Tuning an antibody Fv against a CENP-V/GFA domain-containing protein

The starting design is an antibody Fv whose heavy chain (HC) and light chain (LC) both sit across strands and neighbouring loops of a CENP-V/GFA domain-containing protein.

Target sequence, possibly one domain of the protein: MVLTGHCLCKAVTYKVDVDAPIITGYDHCDDCQRQTGSTYSLVVVVPKDKLTIDGPTKSWAGKGSSGKAVHRIFCSECGSPIAHDPDAVPEIIALKGGTLDAEIKKTLKPDTEIWTVGKLPFCQESLAKPFTHMPKEG

Starting design: VH: QVQLQQWGAGLLKPSETLSLTCAVYGGSFNGFLWSWIRQPPGKGLEWIGEIFDDGSAVYNPSLKSRVTMSVDTSKNQFSLKVSSVTAADTAVYFCARLPGYDDIEYVWGKGTTVTVSS VL: QSVLTQPPSASGTPGQRVSISCSGSSSKIRIPLVWWYQQLPGTAPKLLIFLNYFRPSGVPDRFSGSKSGTSASLAISGLRSEDEADYYCAAWVPGYPGVVFGTGTKVTVL

Co-folded model of the target and the binder:
């Protein structure tokens, strides 16, 4: 299975040759919100050695929670966020799932919420999910 | 290297409030989620909750009504209170920074034994 | 509450392979992301496996992780006496605000 995507201007393209992502989820951390300019980041985490990126990229090295660099990769032409690449976990890379081709991203089934302490109060998708059953059934 | 030191009263009577504190040394406090986990004697690990440096916290839903966590960023400390304790709260309590998906750095405290007398 | 169930014990002789399962209490519970911990007596847990099957630096490659959508497994090949410990899976489970720990498995080296 090959996941493909591109930036807004299509100058950056990428492909990932995997059967499935390691995780597909909502990352509510502040850095992910800022990188994407959005309420959370849809992250599609894949093995870094399965990813090929082509085209004009730049990166910015911020510090992650470990103090090790997190490289925020984006298209140098249009600014579309492509991925974050954590030095703390060199085996993986987190794609910004909104950049996947439309037919692929429509099939995603996010099943992980990350950093829920950072979840913005107006995000309502947890209203149907959380905890009506966990304290009694788990 | 980041190190955690934890302290608090180890012997309580039923209905008292458990209060534990954890101090962070050798690294940054801000920007991390800090957790409390407990382990009753001979039993498994139970996550209690986690707190961010701005004081926002999430808790284990089965304990949420009795648990409060807090931070003191000026001292690089975070704390746990468990109200209305019973013998079921007897455990070793750990403070920790747990690994995430994009950051596997972690650290656990050495644990504080808390006994609630019957 | 949702529980990650592990066998309470597993055993083997030195050199054997031991596997430990970790699964939700219902076949509907997906386990998208799993960590494995080793806990020696009287100590805090030590990370063995992250992101289902990766090892931190310093963890021997005789420890391996695998995962399907609803279960995970830790395997210890070439079992050694120092592997006698308690082992816990941990996971983010859909709908839970934090991490869920498994029930734990005591590994005995015979």
């Amino acid at each position: 299975m090959v996941l493909t995507g591109h930036c807004l201007c299509k100058a950056v393209t990428y492909k990932v040759d995997v059967d499935a992502p390691i995780i597909t989820g909502y990352d509510h951390c502040d850095d992910c919100q800022r990188q994407t300019g959005s309420t959370y980041s849809l992250v599609v985490v894949v093995p870094k050695d399965k990813l090929t990126i082509d085209g004009p990229t730049k990166s910015w090295a911020g510090k992650g929670s470990s103090g090790k660099a997190v490289h925020r990769i984006f298209c140098s032409e249009c600014g579309s966020p492509i991925a974050h690449d954590p030095d703390a976990v060199p085996e993986i890379i987190a794609l910004k799932g909104g950049t996947l081709d439309a037919e692929i991203k429509k099939t995603l089934k996010p099943d992980t919420e990350i950093w829920t302490v950072g979840k913005l109060p107006f995000c309502q998708e947890s209203l149907a999910k959380p905890f009506t059953h966990m304290p009694k059934e788990g | 290297q980041v190190q955690l030191q934890q302290w608090g009263a180890g012997l309580l009577k039923p209905s008292e409030t458990l209060s534990l504190t954890c101090a962070v040394y050798g690294g940054s406090f801000n920007g991390f989620l800090w957790s409390w986990i407990r382990q009753p004697p001979g039993k498994g690990l139970e996550w209690i909750g986690e707190i961010f440096d701005d004081g926002s916290a999430v808790y284990n839903p089965s304990l949420k009504s009795r648990v409060t966590m807090s931070v003191d960023t000026s001292k690089n400390q975070f704390s746990l209170k468990v109200s209305s304790v019973t013998a079921a709260d007897t455990a070793v309590y750990f403070c920790a920074r747990l690994p995430g998906y994009d950051d596997i750095e972690y650290v656990w405290g050495k644990g504080t034994t808390v006994t609630v007398s019957s | 509450q949702s529980v990650l169930t592990q066998p309470p014990s597993a055993s083997g002789t030195p050199g054997q392979r031991v596997s430990i399962s970790c699964s939700g209490s219902s076949s509907k519970i997906r386990i998208p992301l799993v960590w494995w911990y080793q806990q020696l007596p009287g100590t805090a847990p030590k990370l063995l496996i992250f992101l289902n099957y990766f090892r931190p630096s310093g963890v021997p490659d005789r420890f391996s992780g695998s995962k399907s959508g609803t279960s995970a497994s830790l395997a210890i090949s070439g079992l050694r006496s120092e592997d006698e410990a308690d082992y816990y899976c941990a996971a983010w489970v859909p709908g839970y605000p934090g991490v869920v720990f498994g029930t734990g498995t005591k590994v005995t080296v015979l």

Every structure here, and the direction of every shift in binding, comes from computation and has not been checked by experiment. Numbering runs sequentially along each chain, not by an antibody scheme. Binder residues carry HC or LC, and all others are the target's.

In CDR-H3, HC Y101 lies against target I23, V45 and I114 and hydrogen bonds to D27 and H84. HC L33 and HC F52 cover target W115 and V117, while HC F32 rests on S65 and S66. LC L51 and LC F54 meet target I92, and LC W92 lies on T112 and I114.

The first variant is LC F50->M, at a framework position whose ring rests on target V89. Predicted affinity falls. The complex cannot be modelled reliably, so there are no new contacts to read, but a flexible methionine may be a poor substitute for a flat, rigid ring.

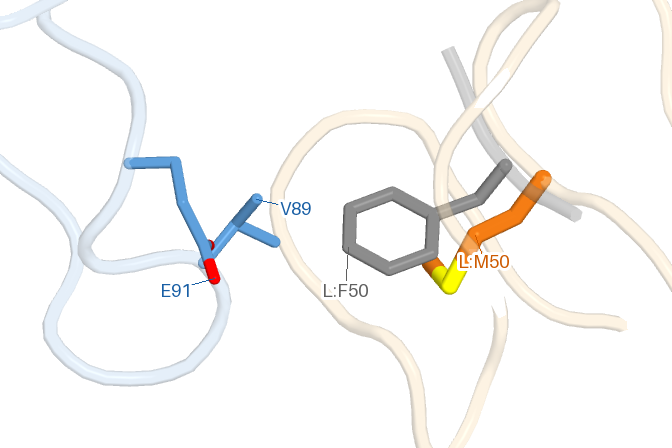
LC F50->M, with the old side chain in gray, the new one in orange, and target V89 and E91 in blue. Throughout, dashed lines are the polar contacts of just the one model drawn; the text goes by what most predictions agree on, which may be fewer bonds.

HC A57->V enlarges a CDR-H2 alanine that only grazes target V117. Predicted binding is essentially unchanged, and the alanine stays. The valine finds no lasting contact, so its extra hydrophobic surface seems to go unused.

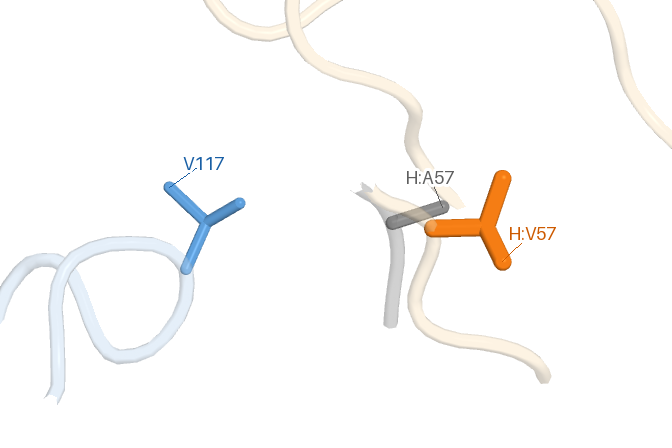
HC A57->V beside target V117.

LC R30->N replaces a CDR-L1 arginine in marginal contact with target D111. The modelled interaction gets weaker, and no trustworthy placement of the binder emerges. Asparagine is shorter and neutral, so a lost attraction to the aspartate is a plausible cause.

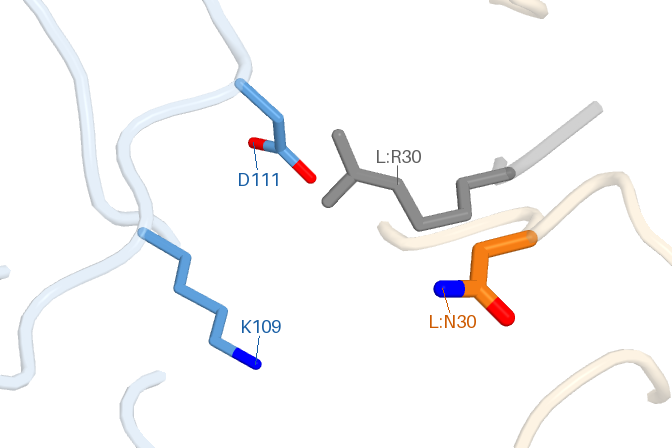
LC R30->N with target K109 and D111.

LC F50->W puts a larger aromatic in place of the phenylalanine on target V89. Predicted binding is reduced, again without a dependable model of the complex. Since both methionine and tryptophan do worse, this site probably needs phenylalanine's size and shape as well as its hydrophobicity.

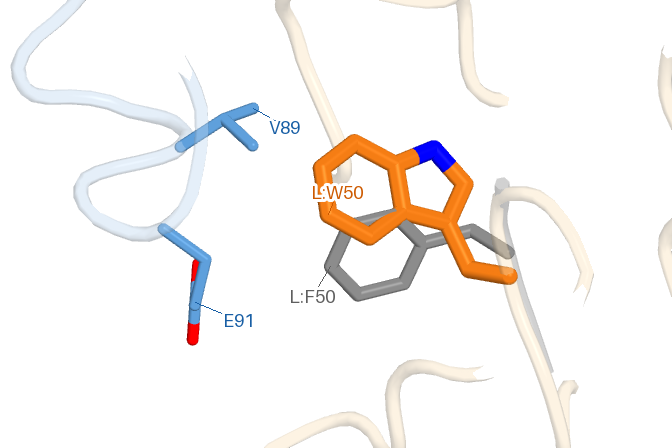
LC F50->W with target V89 and E91.

HC D102->F changes a CDR-H3 aspartate that hydrogen bonds to target H84 and rests on P86, close to the like charge of D27. Here predicted affinity falls. The new arrangement is too uncertain to interpret, but losing the hydrogen bond or adding bulk may cost more than relieving the repulsion gains.

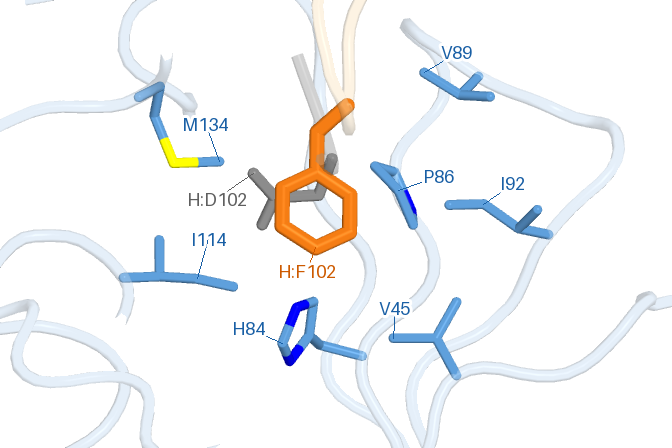
HC D102->F among target residues including H84, P86 and V89.

HC G31->D adds an acidic side chain to CDR-H1, where the glycine brushes target S65 and W115. The modelled interaction holds about level, and the change is not kept. The aspartate skims the same residues, apparently without finding a partner for its charge.

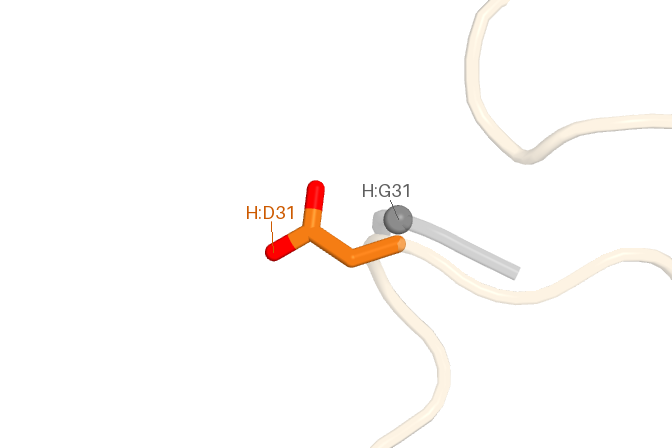
HC G31->D, with no target residue near enough to draw.

LC P97->D alters a CDR-L3 proline whose backbone hydrogen bonds to target T116. Predicted affinity hardly moves, so the starting design remains the running best. The aspartate has no persistent contact, while LC P94 settles against target D111, and the two effects may cancel.

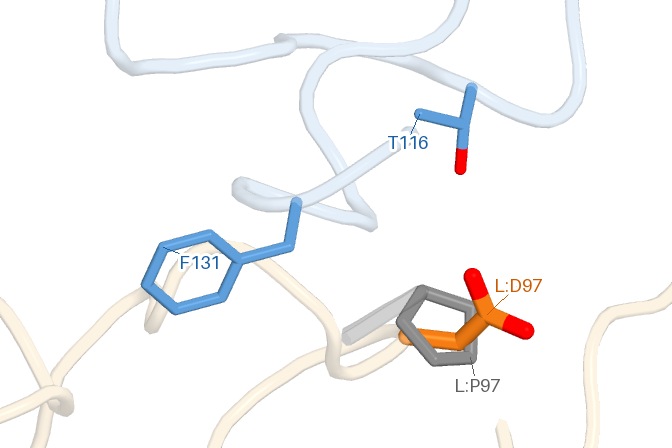
LC P97->D with target T116 and F131.

LC V99->T swaps a methyl for a hydroxyl at a CDR-L3 position with no regular contact with the target. Predicted binding is improved, and this variant becomes the running best. The threonine has no regular contact either, so the contacts do not explain the gain. An indirect effect on the loop is possible.

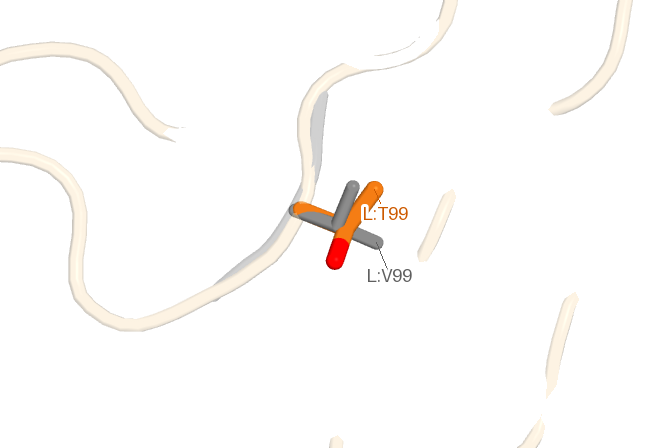
LC V99->T, with no target residue within drawing range.

On that background, HC E105->S shortens a CDR-H3 glutamate that lies against target S66 and forms a salt bridge with K68. Predicted binding is about unchanged, and the glutamate is retained. Serine loses the bridge and only just reaches S66. The ion pair may contribute little overall, as is common when both charges can be well hydrated on their own.

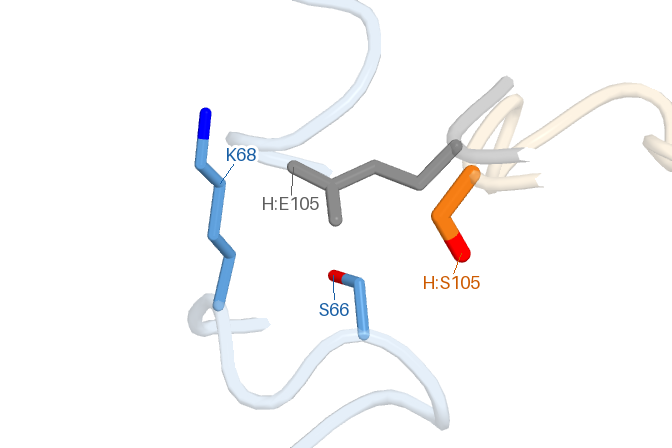
HC E105->S with target S66 and K68.

HC D102->P returns to the aspartate that contacts target H84 and P86 near D27. The modelled interaction gets weaker. The binder shifts, placing the proline on target M134 and LC Y53 on P47, while HC F32 leaves S65 and S66 and HC L33 leaves W115. Proline may distort the loop, and like phenylalanine it cannot offer H84 a side-chain hydrogen bond, which could account for both results.

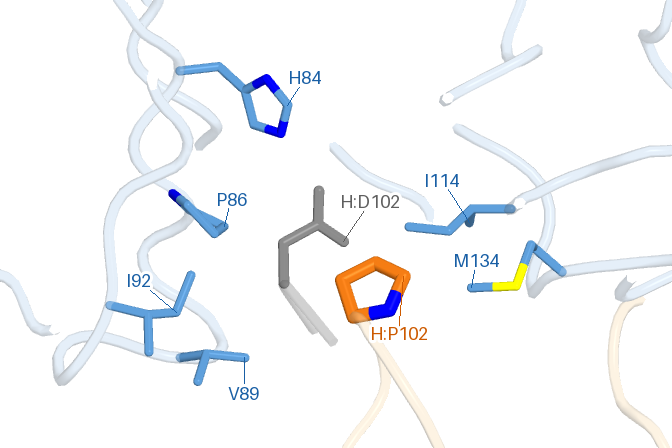
HC D102->P among target residues including H84, P86 and M134.

LC P32->A replaces a CDR-L1 proline that sits against target D111. Predicted affinity rises, and the change joins LC V99->T in the running best. The alanine itself only lightly meets target I22, I23, D111 and T112. Elsewhere, LC N52 gains a hydrogen bond to the backbone of target I22, LC F50 reaches E91 and HC S56 meets V117. In exchange, HC V58 loses its packing with target V117, HC Y101 with I23 and HC E105 with S66. Removing the rigid ring probably lets the Fv seat itself better, though no single new contact can be credited.

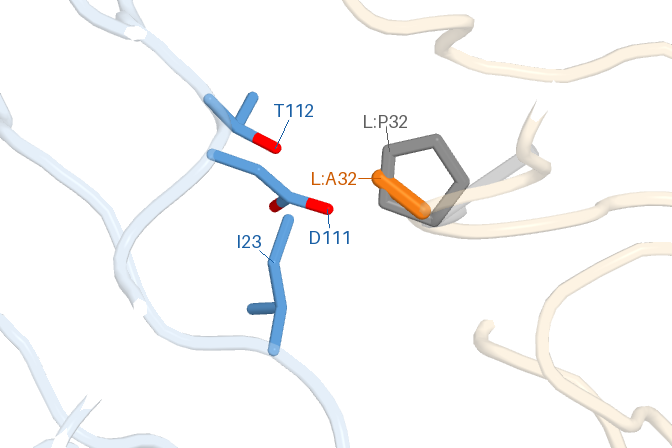
LC P32->A with target I23, D111 and T112.

HC Y101->N replaces the tyrosine that hydrogen bonds to target D27 and H84 and also lies against V45 and I114. Predicted binding is reduced. The binder moves, and the asparagine hydrogen bonds to target S65 and touches W115, while HC F32 loses S66 and HC S56 loses V117. Tyrosine offers a ring for the hydrophobic strand residues and a distant hydroxyl for the polar ones, and a short amide seems unable to do both jobs.

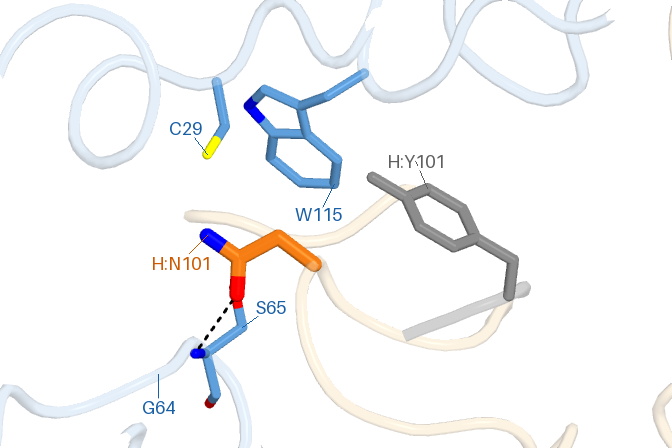
HC Y101->N, with the old binder laid onto the new pose, near target C29, G64, S65 and W115.

HC D54->N neutralizes a CDR-H2 aspartate that has no consistent target partner. The modelled interaction gets stronger, and the change is carried into the running best. Asparagine has no consistent partner either, leaving the result unexplained by contacts. Longer-range electrostatics or loop shape could be involved.

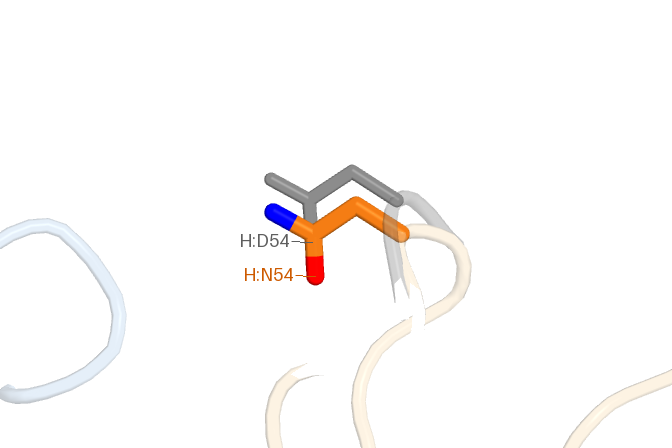
HC D54->N, with no target residue close enough to show.

HC D103->E lengthens a CDR-H3 aspartate that, in the running best, only skims target S66, A88 and V89. Predicted affinity stays about the same, so the aspartate remains. The glutamate hydrogen bonds to S66, but the cost of ordering a longer side chain may offset that bond.

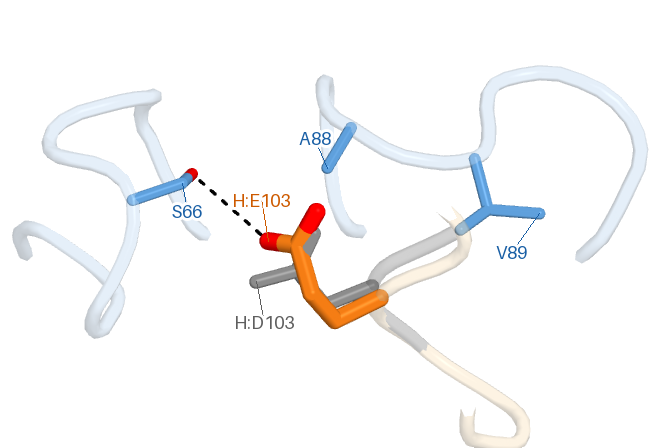
HC D103->E with target S66, A88 and V89.

LC N52->R changes the CDR-L2 asparagine that hydrogen bonds to the backbone of target I22. Predicted affinity falls sharply. The arginine nevertheless bonds to the backbone of target P21 and I22 and lies against I22. HC D103 gains a hydrogen bond to target S65 as the HC G31 backbone loses one, and LC F50 trades E91 for V89. These contacts do not account for so large a drop. Confining a long, charged side chain and stripping away its water may be expensive here.

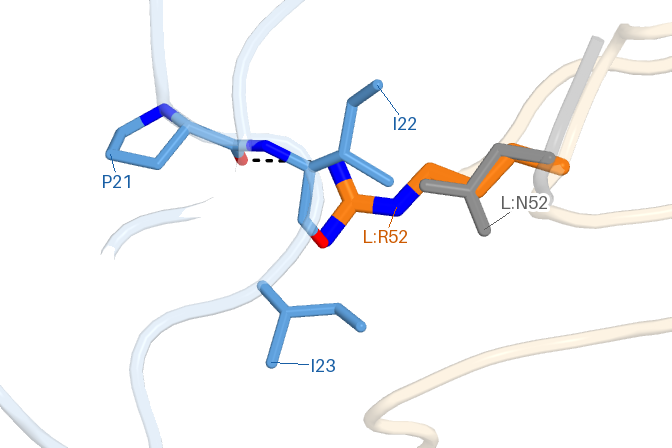
LC N52->R with target P21, I22 and I23.

The overall best design carries LC V99->T, LC P32->A and HC D54->N. Its predicted binding is greatly improved over the start, with moderate confidence in the modelled interface.

Final design: VH: QVQLQQWGAGLLKPSETLSLTCAVYGGSFNGFLWSWIRQPPGKGLEWIGEIFDNGSAVYNPSLKSRVTMSVDTSKNQFSLKVSSVTAADTAVYFCARLPGYDDIEYVWGKGTTVTVSS VL: QSVLTQPPSASGTPGQRVSISCSGSSSKIRIALVWWYQQLPGTAPKLLIFLNYFRPSGVPDRFSGSKSGTSASLAISGLRSEDEADYYCAAWVPGYPGTVFGTGTKVTVL

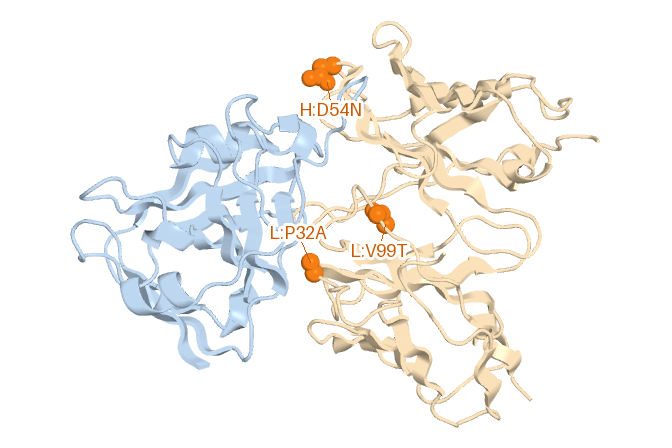
The whole final complex, with the target in pale blue, the binder in pale orange and the side chains that differ from the start as orange spheres.

For this target, the predictions favor a tyrosine at HC 101, reaching D27 and H84 while covering V45 and I114. Beside it they prefer aspartate at HC 102 to phenylalanine or proline, despite the nearby like charge. They also favor phenylalanine at LC 50, a compact asparagine at LC 52 for the target I22 backbone, and arginine at LC 30, which forms a salt bridge with target D111 in the final model.

Hydrophobic side chains supply much of the remaining modelled interface, though these positions were not varied: HC L33 and HC F52 on target W115 and V117, HC F32 on S65 and S66, HC I104 on V89, LC L51 and LC F54 on I92, and LC L33 and LC W92 on I23. Where direct contact is light or absent, the predictions prefer alanine at LC 32, threonine at LC 99 and asparagine at HC 54. They argue against shrinking HC Y101 or LC R30 to asparagine and, most strongly, against arginine at LC 52, where extra contacts come with much weaker predicted binding.